# Shaping a minibinder for a Roadblock/LAMTOR2 domain

The target is a bacterial Roadblock/LAMTOR2 domain-containing protein: MISRPSQLVFVDRPTLQRVEREMRRVAREHRLTALGLIDRTGLLLAAVGDLPLPPDQMGATAAGVFSAVSAIVHPAEGFEFTVQLASGGIHLHFREVDPRLFLCAFYMDPATSLSCSSVLRDLSELASHLLADQTADKRKLGNLELITEKLDELFSKPN

The starting design is a 63-residue minibinder: MRIRIDFDVEDGDVSARVRPLDDDDDDDEEEELLERAREAAEEFKSGANLGFLEELASSVLGA

Backbone model:
Amino acid sequence: MISRPSQLVFVDRPTLQRVEREMRRVAREHRLTALGLIDRTGLLLAAVGDLPLPPDQMGATAAGVFSAVSAIVHPAEGFEFTVQLASGGIHLHFREVDPRLFLCAFYMDPATSLSCSSVLRDLSELASHLLADQTADKRKLGNLELITEKLDELFSKPN
Amino acid sequence: MRIRIDFDVEDGDVSARVRPLDDDDDDDEEEELLERAREAAEEFKSGANLGFLEELASSVLGA
Repeated sequence: MISRPSQLVFVDRPTLQRVEREMRRVAREHRLTALGLIDRTGLLLAAVGDLPLPPDQMGATAAGVFSAVSAIVHPAEGFEFTVQLASGGIHLHFREVDPRLFLCAFYMDPATSLSCSSVLRDLSELASHLLADQTADKRKLGNLELITEKLDELFSKPN
Repeated sequence: MRIRIDFDVEDGDVSARVRPLDDDDDDDEEEELLERAREAAEEFKSGANLGFLEELASSVLGA
């Protein structure tokens, strides 16, 4: 629908902070070395832990891999896959959150692979739920967006 | 249908296995998914993604 374009790439800060908090809890509890929330363009929206590459490169690498696989497999929902490197010493685990976003977990402990699928499934479902609520609220606030934007202009400064 | 694909990358080669996550699949669907997974593995080998993954591995192991 052209007259009401979806703001699919926009994620507000409070929602991202809630998702990042859960990402940090999950990574600590399950010994993930790093965990990222990434969009299809390679933008690293949230990250916790020790990324194996600089953030912009990590996002680009993960998005390239995820897009190449998803373009061929075309899964309906719950799409996930793993990439193992260095004779199984390095693991990447990808899990779709929604059509625009995915999670990428980086870990080196092989015991983590036993729980990583269910952990990322639970986290992706939480993230998808929170992002869906954000989108619904924006559509409702779309009618009231002018009021909020006007208040932002009155503040007119970064804090 | 949910699927899990496990890619194993070694020495410039990529292999893939498919593991369906639902038990209600039929055999024809699993065969098609396996074919798709093998196609994805070939795209890994021919694309820039393999170079990115090799850089990631070098960064982790070389540090």

The site combines an exposed target strand, Glu80 to Leu85, with a helical face bearing Val65, Val69, Ile72 and Val73. Nearby lies a hydrophobic patch that includes target Pro52, Ile90, Phe106 and Met108. The binder pairs its first strand with the target's strand and lays two helices over the nonpolar surfaces.

All structures here are computed rather than measured, so read every change in binding as a prediction. Each round modifies the current lead, the best design so far.

## Round 1: R4F and V60I

Do R4F and V60I improve on the starting design? No, predicted binding declines. Binder Arg4, on the first strand, rests against target Glu80, while Val60, on the second helix, meets target Ile90, Phe106 and Met108. The variant cannot be placed reliably, and neither substitution can be blamed alone.

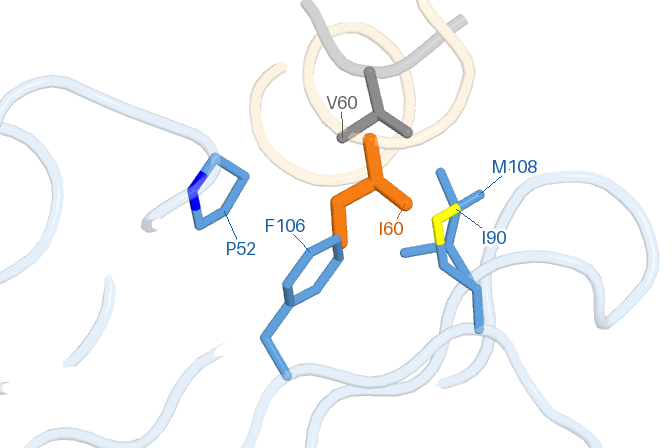
V60I overlaid on the earlier pose near target Ile90, Phe106 and Met108, with the old side chain gray, the new one orange and target residues blue. These views use one predicted model apiece and draw its polar contacts as dashes; the text follows the consensus of the predictions, so the two can differ.

## Round 2: F44Y, F52L and A57P

Is the binder worse after F44Y, F52L and A57P? Yes, it is predicted to bind worse. In the binder's helices, Phe44 covers target Val65 and Val69, Phe52 meets target Thr61, and Ala57 grazes target Ile90. Proline may disrupt the second helix, but no dependable pose emerges to show the cause.

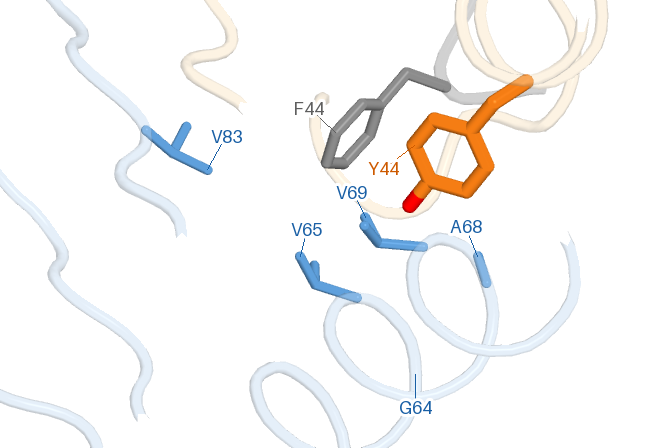
F44Y overlaid on the earlier pose, beside target Val65, Ala68 and Val69.

## Round 3: R4I

Does R4I help or harm? It harms modelled binding. Isoleucine removes a positive charge from the binder's strand beside target Glu80, which may cost some attraction, although the variant's placement is too uncertain to tell.

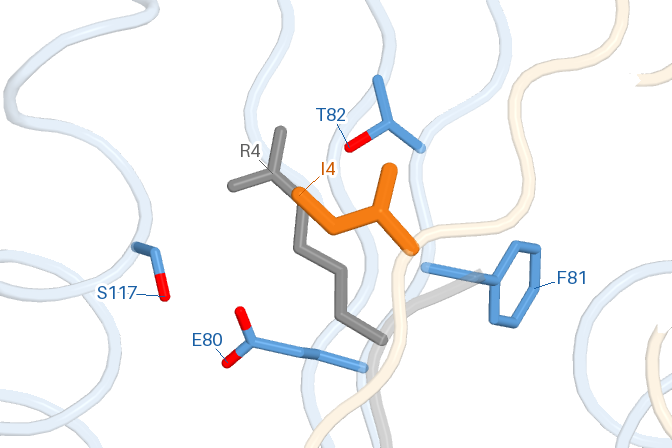
R4I with target Glu80, Phe81 and Thr82.

## Round 4: A40V

Is A40V bad news for binding? No, good news: predicted binding rises, and this becomes the current lead. On the binder's first helix, Ala40 touches target Ile72, whereas valine reaches Val69 too. Its extra methyl groups probably fill space on this hydrophobic face. Elsewhere, binder Glu10 gains a hydrogen bond to target Ser87, and binder Phe44 loses contact with target Val65.

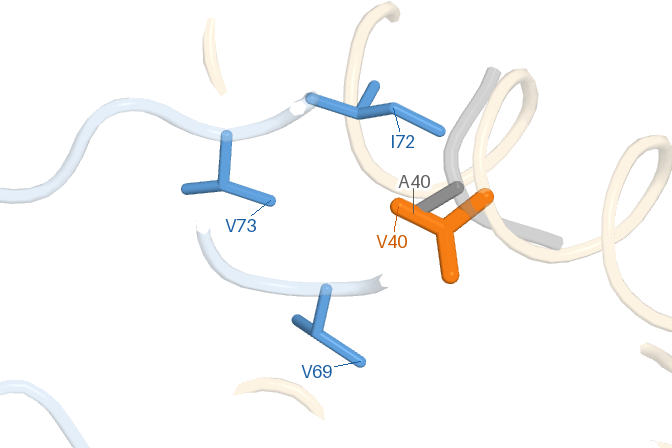
A40V with target Val69, Ile72 and Val73.

## Round 5: L53F

Does L53F weaken or strengthen binding? It weakens it, by prediction. Binder Leu53, on the second helix, nestles among target Val65, Val83 and Leu85; phenylalanine trades Leu85 for Val69. Other contacts form, but binder Arg36, Glu39 and Val40 lose packing against the target helix, suggesting that the ring crowds its neighbors.

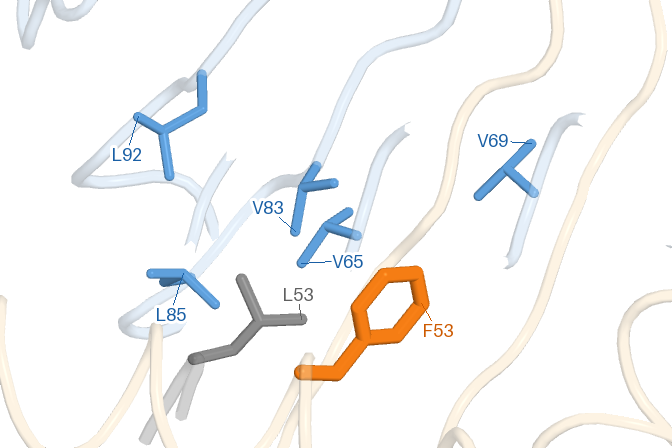
L53F with target Val65, Val69, Val83 and Leu85.

## Round 6: F7N and V9I

What affinity change is expected from F7N with V9I? A large decrease. Binder Phe7 lies against target Val69, Phe81 and Val83, binder Val9 meets target Leu85, and both make backbone hydrogen bonds to the target strand. No convincing pose remains. Polar asparagine plausibly suits that greasy pocket poorly, though V9I may contribute.

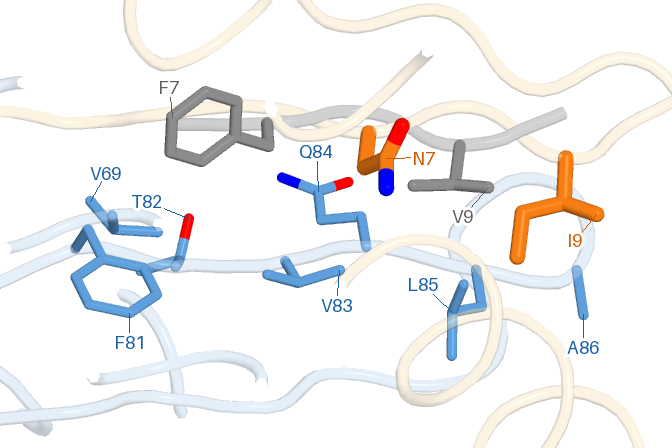
F7N and V9I overlaid on the earlier pose, near target Val69, Phe81, Val83 and Leu85.

## Round 7: F44Y and F52L

Do F44Y and F52L improve on the current lead? No, predicted binding declines sharply. Binder Phe44 touches target Val69 and binder Phe52 touches target Thr61, but their replacements cannot be located reliably. The pair is therefore unfavorable even without A57P, perhaps because tyrosine brings a hydroxyl into nonpolar surroundings.

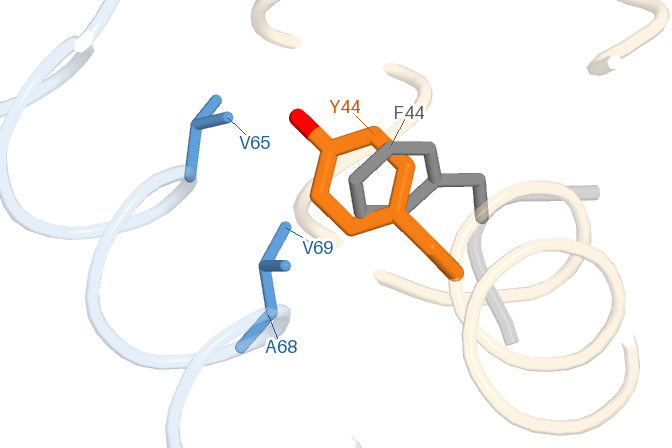
F44Y overlaid on the earlier pose, near target Val65, Ala68 and Val69.

## Round 8: R4I and N49I

Is the binder worse after R4I and N49I? No, it is predicted to bind better, and both are carried forward. Binder Ile4 keeps arginine's contacts with target Glu80 and Thr82. On the second helix, Ile49 meets target Val65 as asparagine does, presumably with a better hydrophobic match. Binder Arg2 also sits farther from the like-charged target Arg95 in this model.

Since R4I alone fares worse in round 3, it is tempting to credit N49I. However, the background now includes A40V, and N49I is not tested separately.

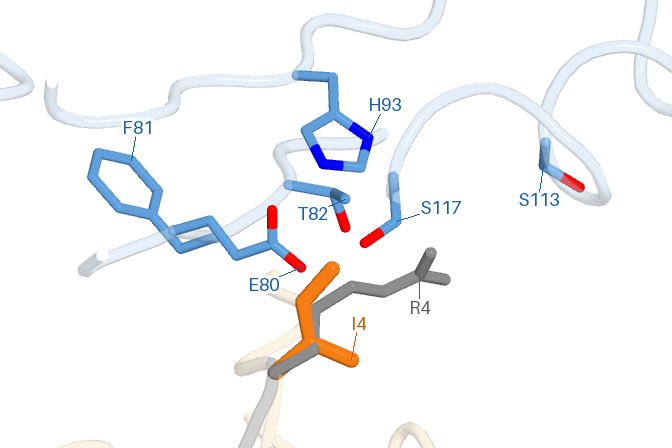
R4I with target Glu80, Thr82 and His93.

## Round 9: A57I

Does A57I help or harm? It harms predicted binding. Alanine and isoleucine at this second-helix position both touch target Leu85, so the contacts leave the loss unexplained. Space may simply be tight.

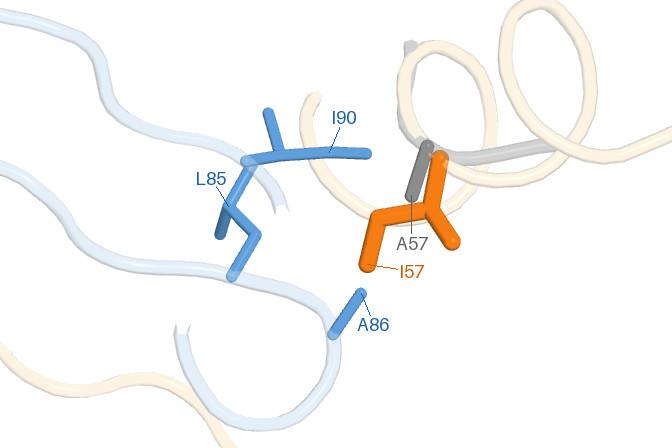
A57I with target Leu85, Ala86 and Ile90.

## Round 10: V9P

Is V9P bad news? Yes, modelled binding suffers. Binder Val9 bonds to the backbone of target Gln84 and leans on Leu85, whereas proline touches only Ala86. Proline has no amide hydrogen to donate, which probably upsets the strand pairing. Contacts rearrange along the strand: binder Asp6 loses its hydrogen bond to target Thr82, while binder Ile3 gains a backbone bond there.

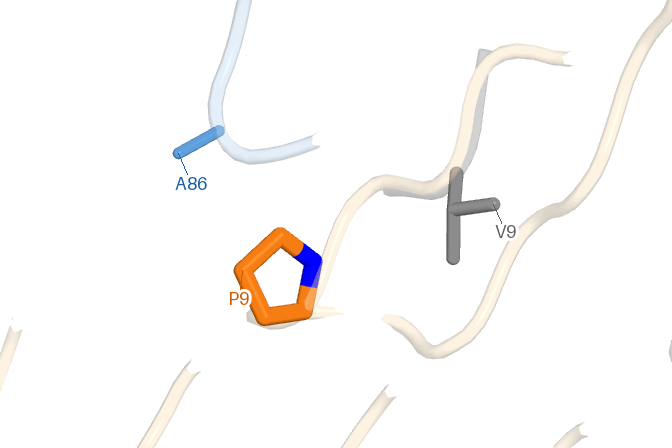
V9P beside target Ala86, with the old binder overlaid on the new pose.

## Round 11: F52Q

Does F52Q weaken or strengthen binding? It strengthens predicted binding and joins the current lead. Both side chains merely brush target Thr61 from the second helix, so contacts offer no explanation. Polar glutamine may be more comfortable at the interface's edge.

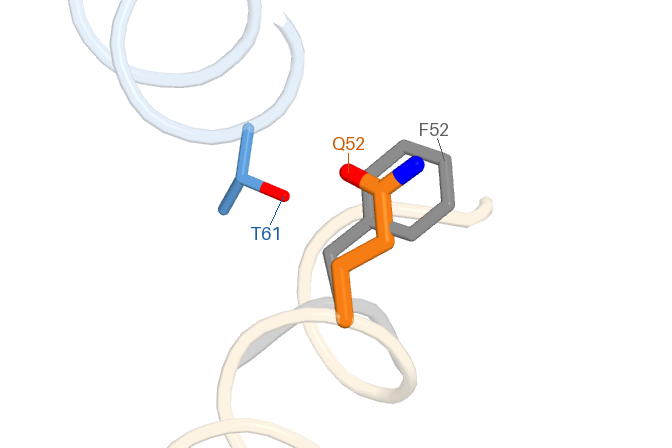
F52Q beside target Thr61.

## Round 12: E10D

What affinity change is expected from E10D? None to speak of, so the binder's strand keeps Glu10. Glutamate rests on target Ser87 and hydrogen-bonds to its side chain and backbone. The shorter aspartate retains only the side-chain bond, suggesting that the extra reach adds little.

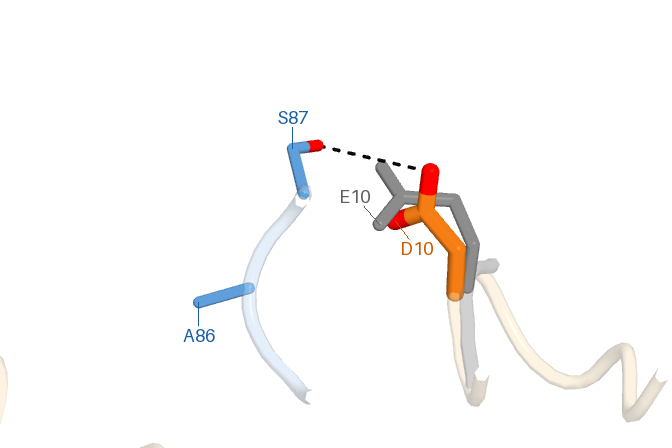
E10D with target Ala86 and Ser87.

## Round 13: D25A, E43V and S58A

Do D25A, E43V and S58A improve on the current lead? Yes, computed binding improves, and all three are kept. On the binder's first helix, Glu43 only skims target Ile72, while valine settles against it. Binder positions 25, in a loop, and 58, in the second helix, make no lasting target contact before or after. The new hydrophobic contact is a plausible cause, but its effect is not isolated.

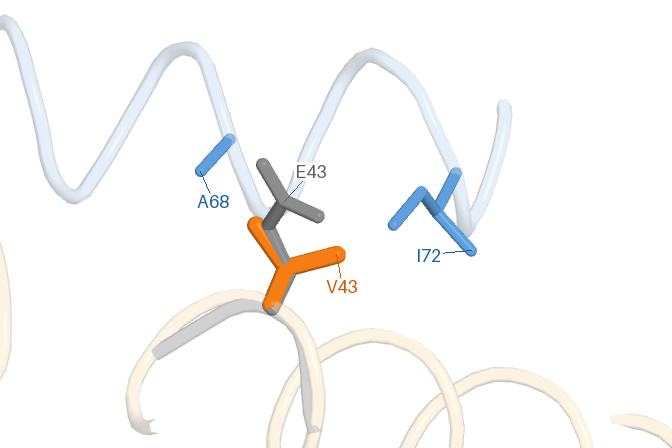
E43V with target Ala68 and Ile72.

## Round 14: F7L

Is the binder worse after F7L? Yes, it is predicted to bind worse. Leucine preserves the strand's backbone bonds to target Thr82 and Gln84 and still touches Val83, but loses Val69 and Phe81. Binder Leu56 also parts from target Leu92. Hydrophobicity alone seems insufficient without the ring's reach.

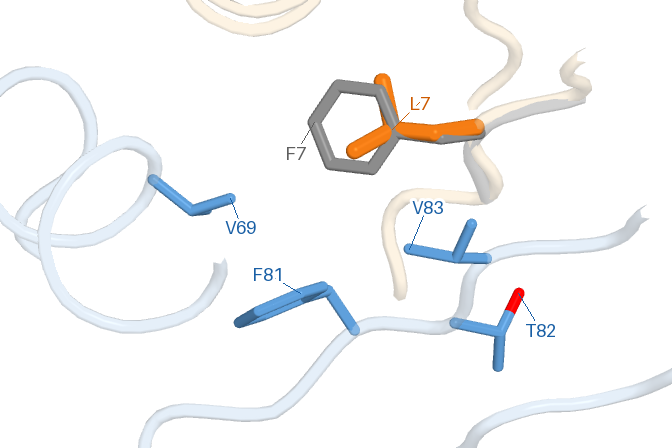
F7L with target Val69, Phe81 and Val83.

## Round 15: F7T

Does F7T help or harm? It harms predicted binding greatly. Threonine gives up the ring's contacts with target Val69, Phe81 and Val83, touches Leu85 instead, and loses the backbone bond to Thr82. Binder Asp6 and Glu10 lose hydrogen bonds too. A small polar residue here apparently loosens much of the strand.

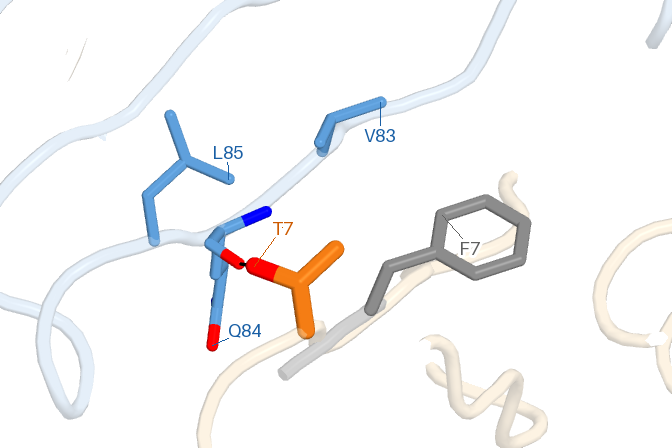
F7T near target Val83, Gln84 and Leu85, with the old binder overlaid on the new pose.

## Round 16: S59A

Is S59A bad news? No, the prediction is neutral, and the current lead stands. Binder Ser59, late in the second helix, hydrogen-bonds to the backbone of target Pro52, while alanine just grazes target Pro52 and Leu53. That bond seems to add little, perhaps because water can replace it.

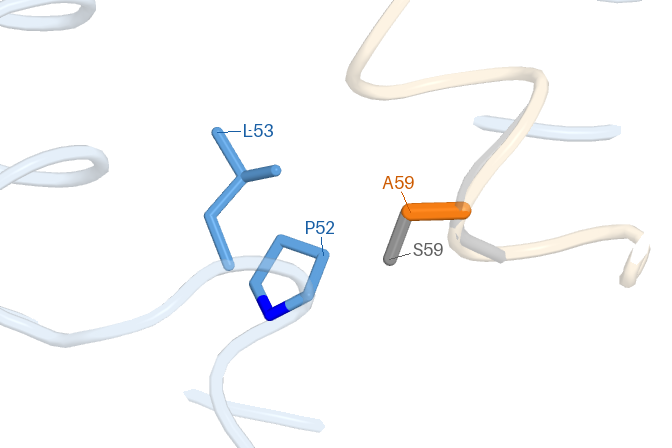
S59A with target Pro52 and Leu53.

## What this target wants from a binder

The best design overall comes from round 13: MRIIIDFDVEDGDVSARVRPLDDDADDDEEEELLERAREVAEVFKSGAILGQLEELAASVLGA

It carries R4I, D25A, A40V, E43V, N49I, F52Q and S58A. It is predicted to bind far better than the start, with a confidently modelled interface.

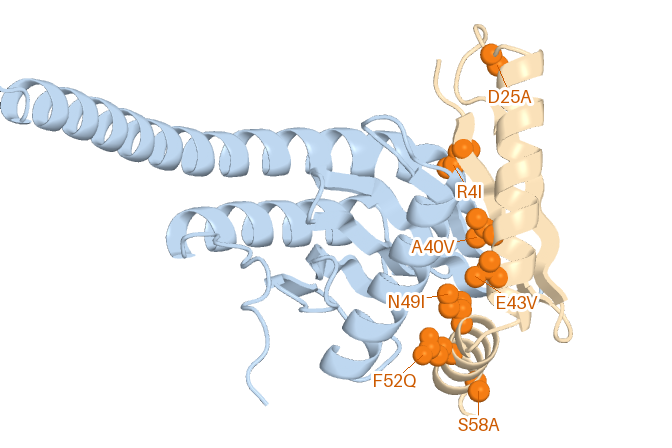
The final complex, with the target pale blue, the binder pale orange and side chains that differ from the start as orange spheres.

The predictions favor a binder strand that pairs with target Thr82 and Gln84, with phenylalanine at position 7 reaching target Val69, Phe81 and Val83. Smaller or polar residues there fare worse, as does proline at position 9.

Against the target helix, they favor modest hydrophobic side chains: binder Val40 and, with less certainty because they arrive alongside other substitutions, Val43 and Ile49. Binder Phe44 appears worth keeping, and Leu56 and Val60 cover the patch around target Pro52. Extra bulk at binder Leu53 or Ala57 is disfavored. At the margins, the predictions prefer glutamine to phenylalanine at binder position 52 and tolerate aspartate at 10 or alanine at 59.